The target is an XRE family transcriptional regulator from Alphaproteobacteria.

Target sequence (residues unprefixed): MTIILDTKAVPIGSGNLAQNNNAENSDTQLKAWIVSHIARSMESRGLSQTKAAEIMGLKQPDLSAVLNGKFSGYSAERLARCLSALGNEVKLVVTGAEGSQDSFALGAF

Starting antibody Fv (heavy chain H:, light chain L:, each numbered sequentially): VH: QVQLVQSGAEVKKPGASVKVSCKASGYTFTKSSMHWVRQAPGQGLEWIGEFLLVLSLTNYNEKFKSKATMTVDTSTNTAYMELSSLRSEDTAVYYCASMVFYDDDSFGYYWGQGTLVTVSS VL: DIQMTQSPSSLSASVGDRVTITCSASSSVSSLYWYQQKPGKAPKLLIYDTSKLQSGVPSRFSGSGSGTDYTFTISSLQPEDIATYYCQQVNIFPYTFGQGTKVEIK

A model of the two together, with the target as the first chain:
């Protein structure tokens, strides 16, 4: 699945995120949105926490904490690269005023 | 041994509500996602939505967003789905299904036995 | 919503035959699940993540594909395989099912 971080668009799937009512700032909201996609990727691929953590380059207890809402210590970039490692195409997209687009792919670390 | 045991069949009149329960055992309930799927008589399967317990997050099929309300009770390891304003076209078997995020290499995806909800005058 | 179209809608085959069911998505997806359902029973997962065999499922069942085109195969049809088979895309909400394929023995 292609995940787009677009400066002009509502992120795909952002309306489905209801779990973090204290996500009032945009940084926390972005991280929560990315983590929801990590969980969706695990559902999609039938991944255990151990297998997902191995692919993401995390220890399993750290992934468990992230999935339990303990992700404030991670940058959005690091979480996005974890999402990329799970086999997603993750891009930062900038749409110009004239409608042109430029993008930057966030690869795994 | 993993089990998902659903509440019994219900017969309702149009306009009523029903709450279907799904009690989970044999795995860590909070490390899972609970899905709800319906099947009208002689018809195929429709995904209603999920309660993603790992993040305490709901994702609804837009078709069912005003019809269904999914909740959980982690103290009893039970998921619920309430259907409101029932109509005859809501007559179906309703399944719960749990995808388990094990902390080893195993994959688990388990289904309840189904709950028939019949809506008739 | 992504429409999942199964083909054929029904088929009749002899014991020992190779059976192939296709599932076509209206736009690209990355993961399919395949289910067997017998009358009066809950669906049973056979294949997850397109090609991975669920524990306890006989090896005569297999899945493959990518993008919009997916295939489910029973390499040698057995009498106990009489059922309706469903695909489901498990990638983009809502997680839509195909309409089903009824498999019967001649």
């Amino acid at each position: 699945m292609t995940i787009i971080l677009d400066t002009k668009a509502v992120p795909i799937g952002s309306g489905n995120l209801a779990q973090n009512n204290n996500a009032e700032n945009s940084d926390t909201q972005l991280k929560a949105w990315i983590v929801s996609h990590i969980a969706r990727s695990m559902e999609s691929r039938g991944l255990s926490q151990t297998k997902a953590a191995e692919i993401m380059g995390l220890k399993q207890p750290d992934l468990s904490a992230v999935l339990n809402g303990k992700f404030s210590g991670y940058s959005a970039e690091r979480l996005a690269r974890c999402l990329s490692a799970l086999g997603n195409e993750v891009k930062l997209v900038v749409t110009g005023a004239e409608g042109s687009q430029d993008s930057f792919a966030l690869g795994a670390f | 041994q993993v089990q998902l045991v659903q509440s019994g069949a219900e017969v309702k009149k149009p306009g009523a509500s029903v709450k279907v329960s799904c009690k989970a055992s044999g795995y860590t309930f909070t490390k899972s996602s609970m899905h709800w799927v319906r099947q009208a008589p002689g018809q195929g399967l429709e995904w209603i939505g999920e309660f993603l317990l790992v993040l305490s997050l709901t994702n609804y099929n837009e078709k069912f967003k005003s019809k269904a309300t999914m909740t959980v009770d982690t103290s009893t390891n039970t998921a619920y789905m309430e259907l409101s304003s029932l109509r005859s076209e809501d007559t179906a078997v309703y399944y719960c299904a749990s995808m388990v995020f094990y902390d080893d290499d195993s994959f688990g995806y388990y289904w309840g036995q189904g709950t028939l909800v019949t809506v008739s005058s | 919503d992504i429409q999942m179209t199964q083909s054929p809608s029904s088929l009749s085959a002899s014991v020992g035959d190779r059976v192939t069911i296709t599932c076509s998505a209206s736009s690209s997806v990355s993961s399919l699940y395949w289910y067997q359902q017998k009358p009066g029973k809950a669906p049973k997962l056979l294949i997850y993540d397109t090609s991975k065999l669920q524990s306890g499922v006989p090896s005569r069942f297999s899945g493959s594909g990518s993008g919009t085109d997916y295939t489910f195969t029973i390499s040698s049809l057995q009498p106990e395989d009489i059922a309706t088979y469903y695909c489901q895309q498990v990638n983009i909400f809502p997680y839509t099912f195909g309409q089903g394929t009824k498999v019967e023995i001649k």

All structures and binding changes here are computed predictions, unconfirmed by measurement.

## Round 1

Will the target be bound less tightly after H:L55I and H:L57Y? Yes, far less tightly, the prediction says. In the parent sequence, H:L55 lies against V35, S36 and L67, and H:L57 against L17. The variant has no reliable placement, so contacts cannot explain the loss.

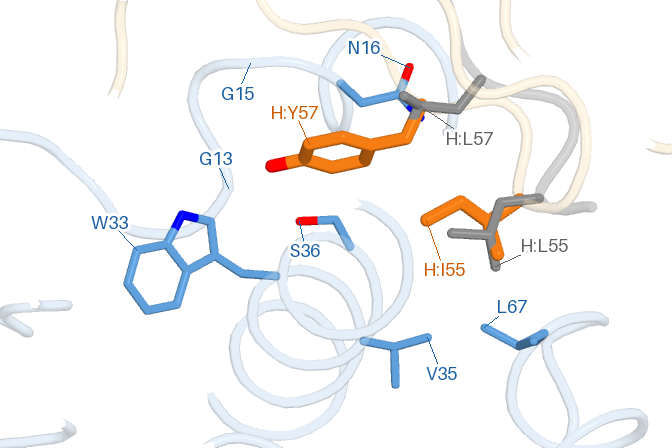
H:L55I and H:L57Y near V35, S36 and L67, with old side chains gray, new ones orange and target residues blue. Dashes in these pictures mark polar contacts in a single prediction; the discussion ignores those that don't recur across predictions.

## Round 2

How do H:F107I, L:S30N and L:F93L look for binding? Poor; predicted binding deteriorates. L:N30 gains hydrogen bonds to G87 and N88, but the smaller H:I107 only grazes G46 and L:L93 lets go of R40. The antibody shifts, and H:F101 and H:Y102 lose their backbone bonds to Q49, which may outweigh the gain.

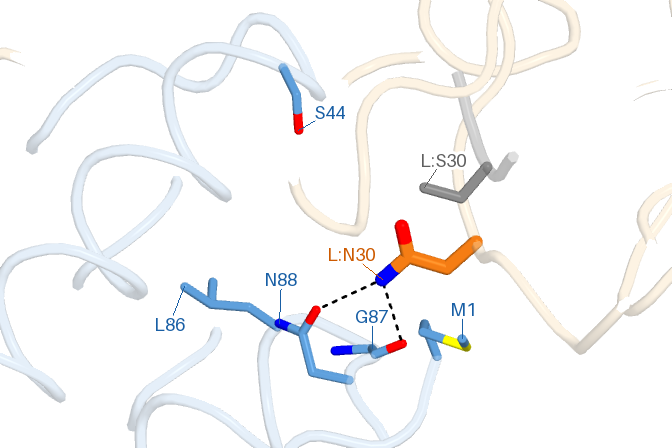
L:S30N with S44, G87 and N88.

## Round 3

What verdict describes the binding consequence of H:F101K with L:D49H? Decline, predicted to be steep. No dependable complex emerges. Plausibly, charged lysine cannot reproduce the ring's packing on M42 and E43, while histidine removes a negative charge beside R45.

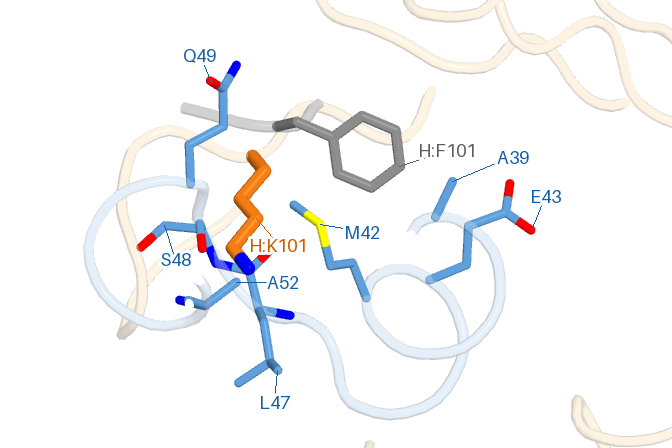
H:F101K overlaid on the parent pose, near M42, E43 and Q49.

## Round 4

Is weaker binding expected with L:Y48I, L:V90Y and L:F93L? Yes, much weaker binding is predicted. The original residues meet G46, S44 and R40, respectively. The variant's position is uncertain; losing rings at L:48 and L:93 or adding bulk at L:90 could be responsible.

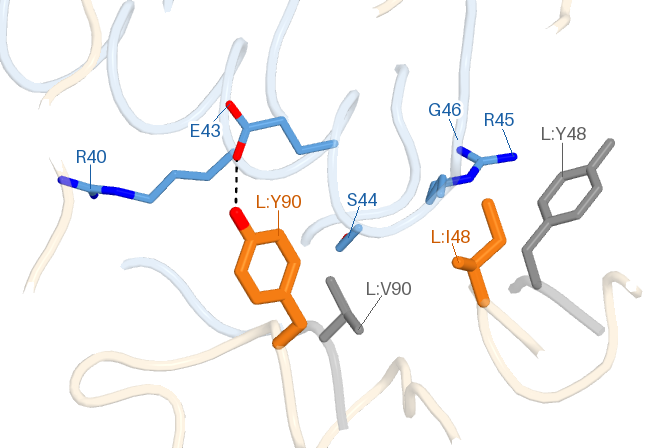
L:V90Y and L:Y48I beside R40, S44 and G46.

## Round 5

Do H:S33T, H:F107S and L:D49N make the binder stick better? No, they make predicted binding far worse. H:S33 originally hydrogen-bonds to E43, H:F107 covers G46 and L:D49 rests against R45. Serine offers little of a ring's packing surface, but without a credible modelled complex the cause stays open.

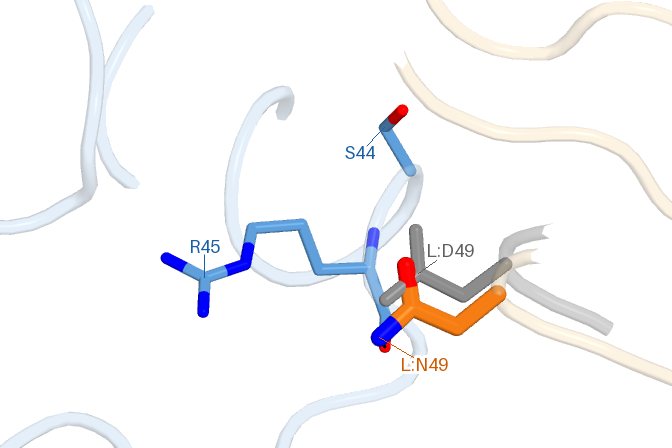
L:D49N beside S44 and R45.

## Round 6

Do H:L55I and L:V90L leave binding intact? Yes, and they improve it in the prediction. Still hydrophobic, H:I55 keeps S36 and L67 while trading V35 for A39. L:L90 retains the backbone bond to S44, and L:Y33 gains a hydrogen bond there, suggesting a closer fit. Both replacements enter the parent sequence.

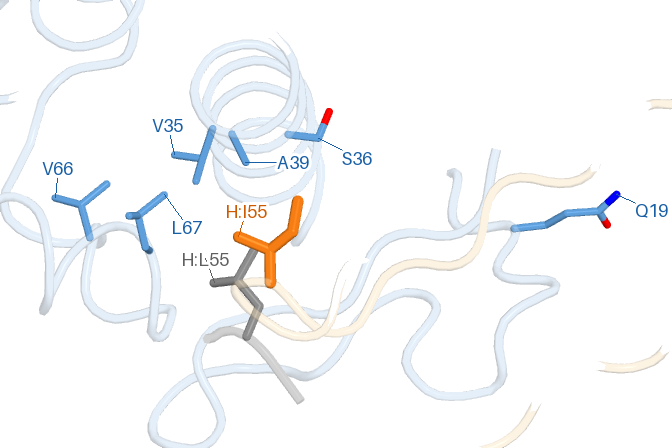
H:L55I among V35, S36, A39 and L67.

## Round 7

Will the target be bound less tightly after H:L52F, H:V54G and H:L57Y? No, more tightly, as modelled. Where the leucines made only glancing contact, H:F52 now presses on A39, R40 and E43, and H:Y57 spreads across G15, N16, L17, W33 and S36. H:G54 gives up packing on L67, while H:S56 gains a backbone bond to A18.

The broad rings probably fill space that leucine left open. All three replacements are kept. H:I55 and H:Y57 failed together in round 1, so their surroundings appear to matter.

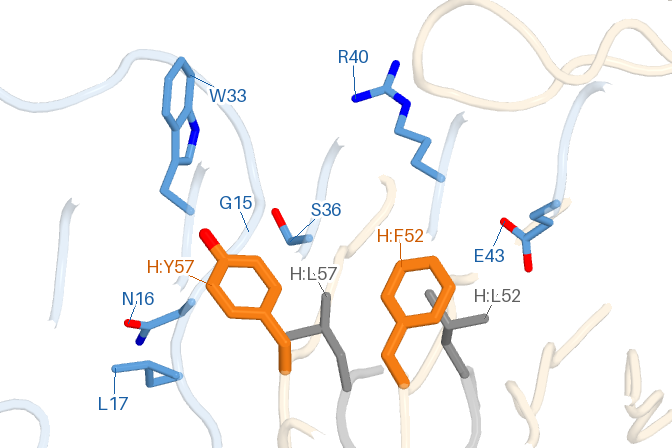
H:L57Y and H:L52F with L17, W33, R40 and E43.

## Round 8

How do H:S33G and H:I55D look for binding? Very poor; predicted binding deteriorates sharply, leaving no trustworthy pose. Glycine lacks the hydroxyl that bonds to E43, and aspartate brings charge toward nonpolar V35 and L67. Either could be costly.

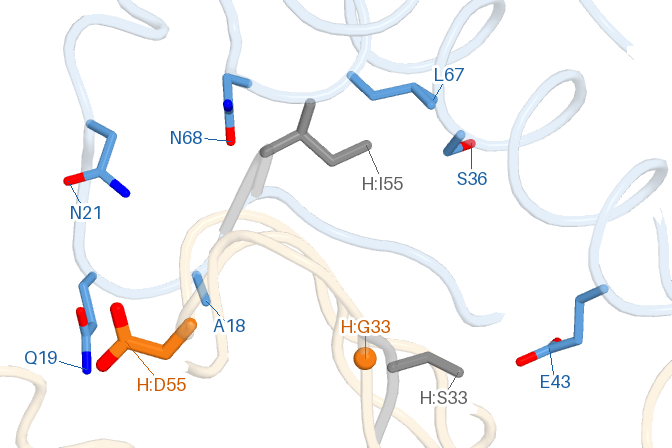
H:I55D and H:S33G overlaid on the parent pose, near L67 and E43.

## Round 9

Which word sums up the binding consequence of H:S33N with H:Y57N? Decline, and a large one by prediction. H:N33 still bonds to E43, but H:N57 merely brushes S36 and R40. The pose moves and H:I55 leaves L67. Losing tyrosine's broad footprint is the likelier cause.

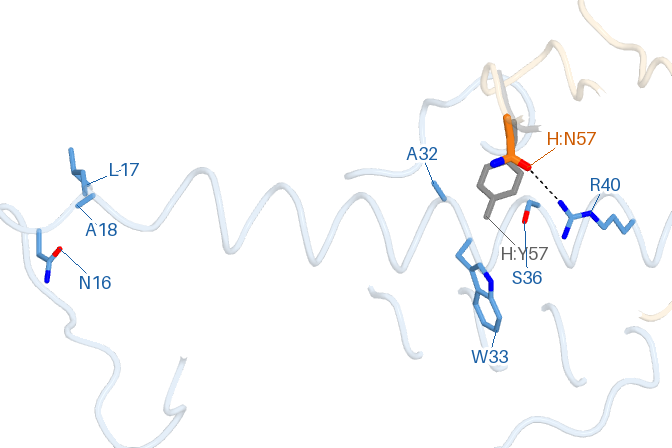
H:Y57N near L17, W33, S36 and R40.

## Round 10

Is the variant with H:F101L, L:D49Q and L:N91Y expected to bind less well than the parent sequence? Yes, far weaker binding is predicted. The replacements remove the ring on M42 and E43 and the charge beside R45, and enlarge a residue whose backbone bonds to R40. The complex cannot be modelled convincingly, leaving the culprit unknown.

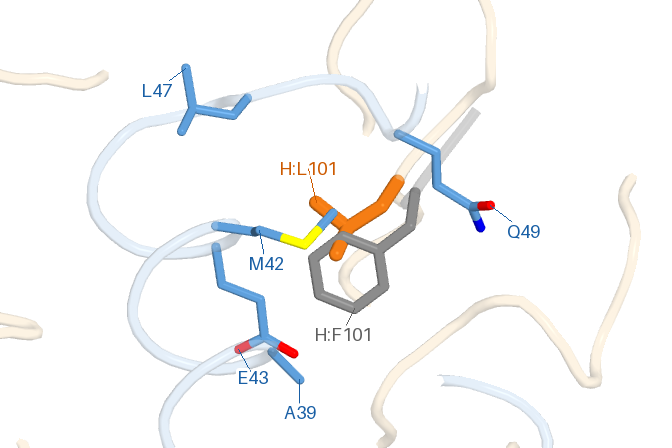
H:F101L beside M42, E43 and Q49.

## Round 11

Do H:T58V, H:F101Y and L:F93Y help the binder stick? No, they make computed binding worse. Valine lacks threonine's hydroxyl, and H:58 loses both side-chain and backbone bonding to N16. H:Y101 packs on Q49 instead of M42 and E43, while L:Y93 stays on R40. The heavy-chain losses seem the likelier explanation.

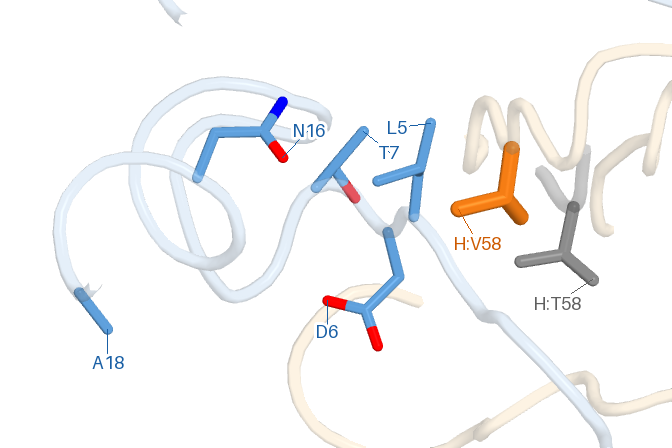
H:T58V near N16 and A18.

## Round 12

Do H:K31N, H:L53I and L:F93L leave binding intact? Yes, and predicted binding improves. H:K31 scarcely reached the target, whereas the shorter, neutral H:N31 hydrogen-bonds to N68, as H:T30 now does. L:L93 keeps the packing on R40, and H:53 makes no lasting contact either way. The N68 bonds may explain the gain, and all three replacements join the parent sequence.

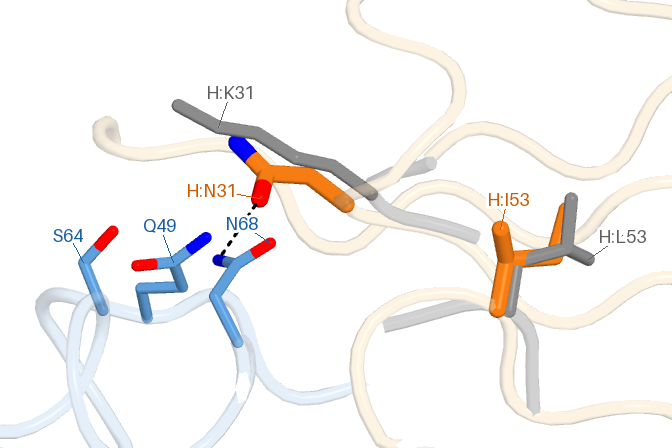
H:K31N and H:L53I with Q49, S64 and N68.

## Round 13

Will the target be held less tightly after H:I55S and L:N91L? Yes, less tightly, by prediction. H:S55 swaps packing on V35, S36 and L67 for a backbone bond to L67. L:L91 keeps its backbone bond to R40 and touches M1. New bonds to G13 and S14 apparently cannot offset the lost packing and H:T30's broken link to N68.

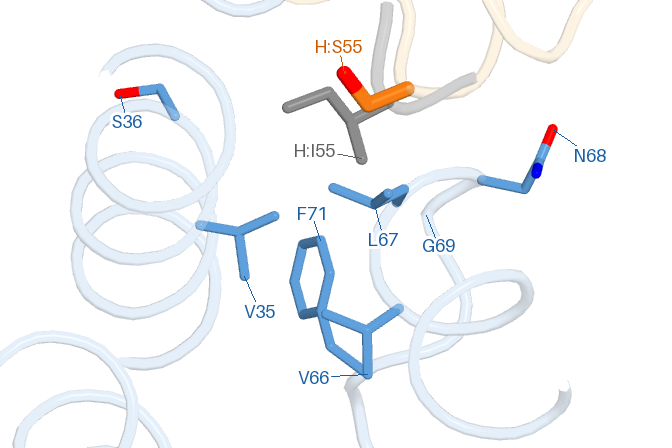
H:I55S near V35, S36 and L67.

## Round 14

How do H:S33L, H:T58P and H:N59S look for binding? Poor; modelled binding deteriorates. H:L33 touches E43 but cannot offer serine's hydrogen bond. Proline, lacking both a hydroxyl and a backbone NH, releases N16. R40 gains a hydrogen bond from H:S59 and a salt bridge with H:E50, seemingly too little compensation.

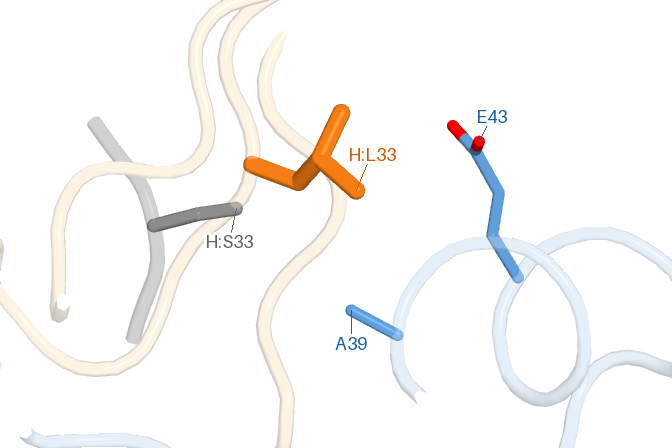
H:S33L beside A39 and E43.

## Round 15

What is the predicted binding consequence of H:Y57L with H:G108S? Decline. Leucine keeps only S36, surrendering tyrosine's hydrogen bond to G15 and its packing along G15–L17, A32 and W33. H:108 has no steady contact before or after, so the missing ring is probably responsible.

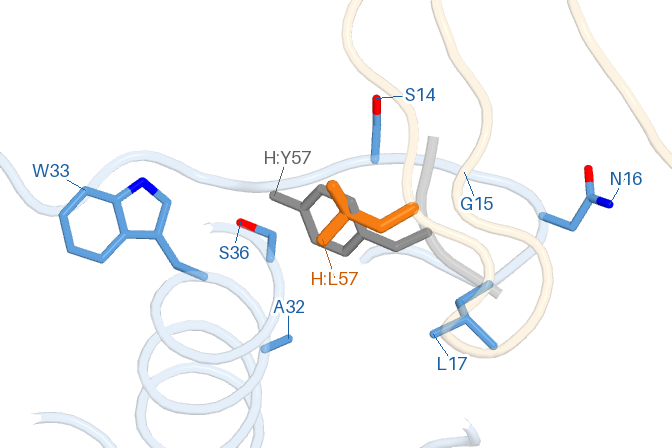
H:Y57L with G15, L17, W33 and S36.

## Round 16

Is weaker binding predicted with H:T30I and L:D49N? No, comparable binding is expected. H:I30 packs against N68 instead of hydrogen-bonding, while L:N49 stays on R45 and adds a bond to its backbone. L:Y33 and L:Y95 lose bonds to S44 and E43, respectively. Gains and losses may cancel, and the parent sequence stands.

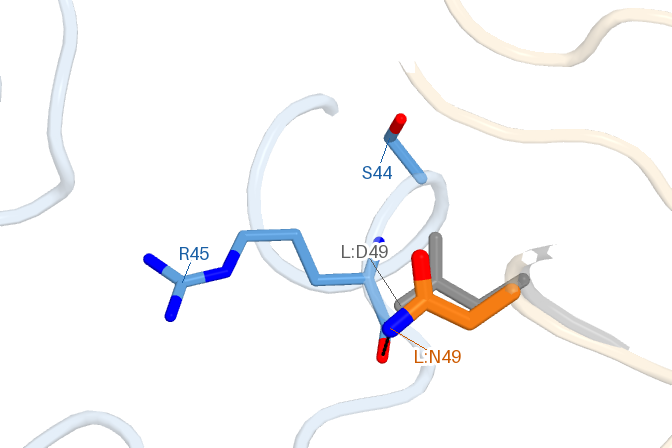
L:D49N with S44 and R45.

## What the predictions favor

The best design combines rounds 6, 7 and 12 and is predicted to bind far better than the start: VH: QVQLVQSGAEVKKPGASVKVSCKASGYTFTNSSMHWVRQAPGQGLEWIGEFFIGISYTNYNEKFKSKATMTVDTSTNTAYMELSSLRSEDTAVYYCASMVFYDDDSFGYYWGQGTLVTVSS VL: DIQMTQSPSSLSASVGDRVTITCSASSSVSSLYWYQQKPGKAPKLLIYDTSKLQSGVPSRFSGSGSGTDYTFTISSLQPEDIATYYCQQLNILPYTFGQGTKVEIK

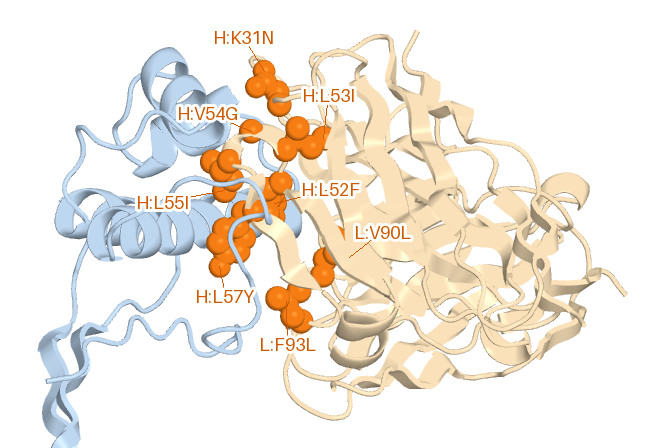
The final complex, target pale blue and binder pale orange, with changed side chains as orange spheres.

The predictions favor broad packing from the second heavy-chain binding loop: phenylalanine at H:52 over A39, R40 and E43, hydrophobic isoleucine at H:55 against V35 and L67, and tyrosine at H:57 between the G15–L17 loop and W33.

Polar partners suit the neighboring sites: H:S33, H:H35 and L:Y95 for E43, H:T58 for N16, and H:N31 for N68. H:F101 packs on M42 and E43, and the H:101–104 backbone bonds along S48–T50. H:F107 and L:Y48 cover G46, while leucines serve at L:90 and L:93. The negative charge at L:49 appears dispensable.

The predictions discourage small polar or charged residues at H:55, losing the ring at H:57 or H:107, and replacing H:S33, H:T58 or H:F101, even when new hydrogen bonds appear elsewhere. Every round combines replacements, so these individual preferences remain inferences.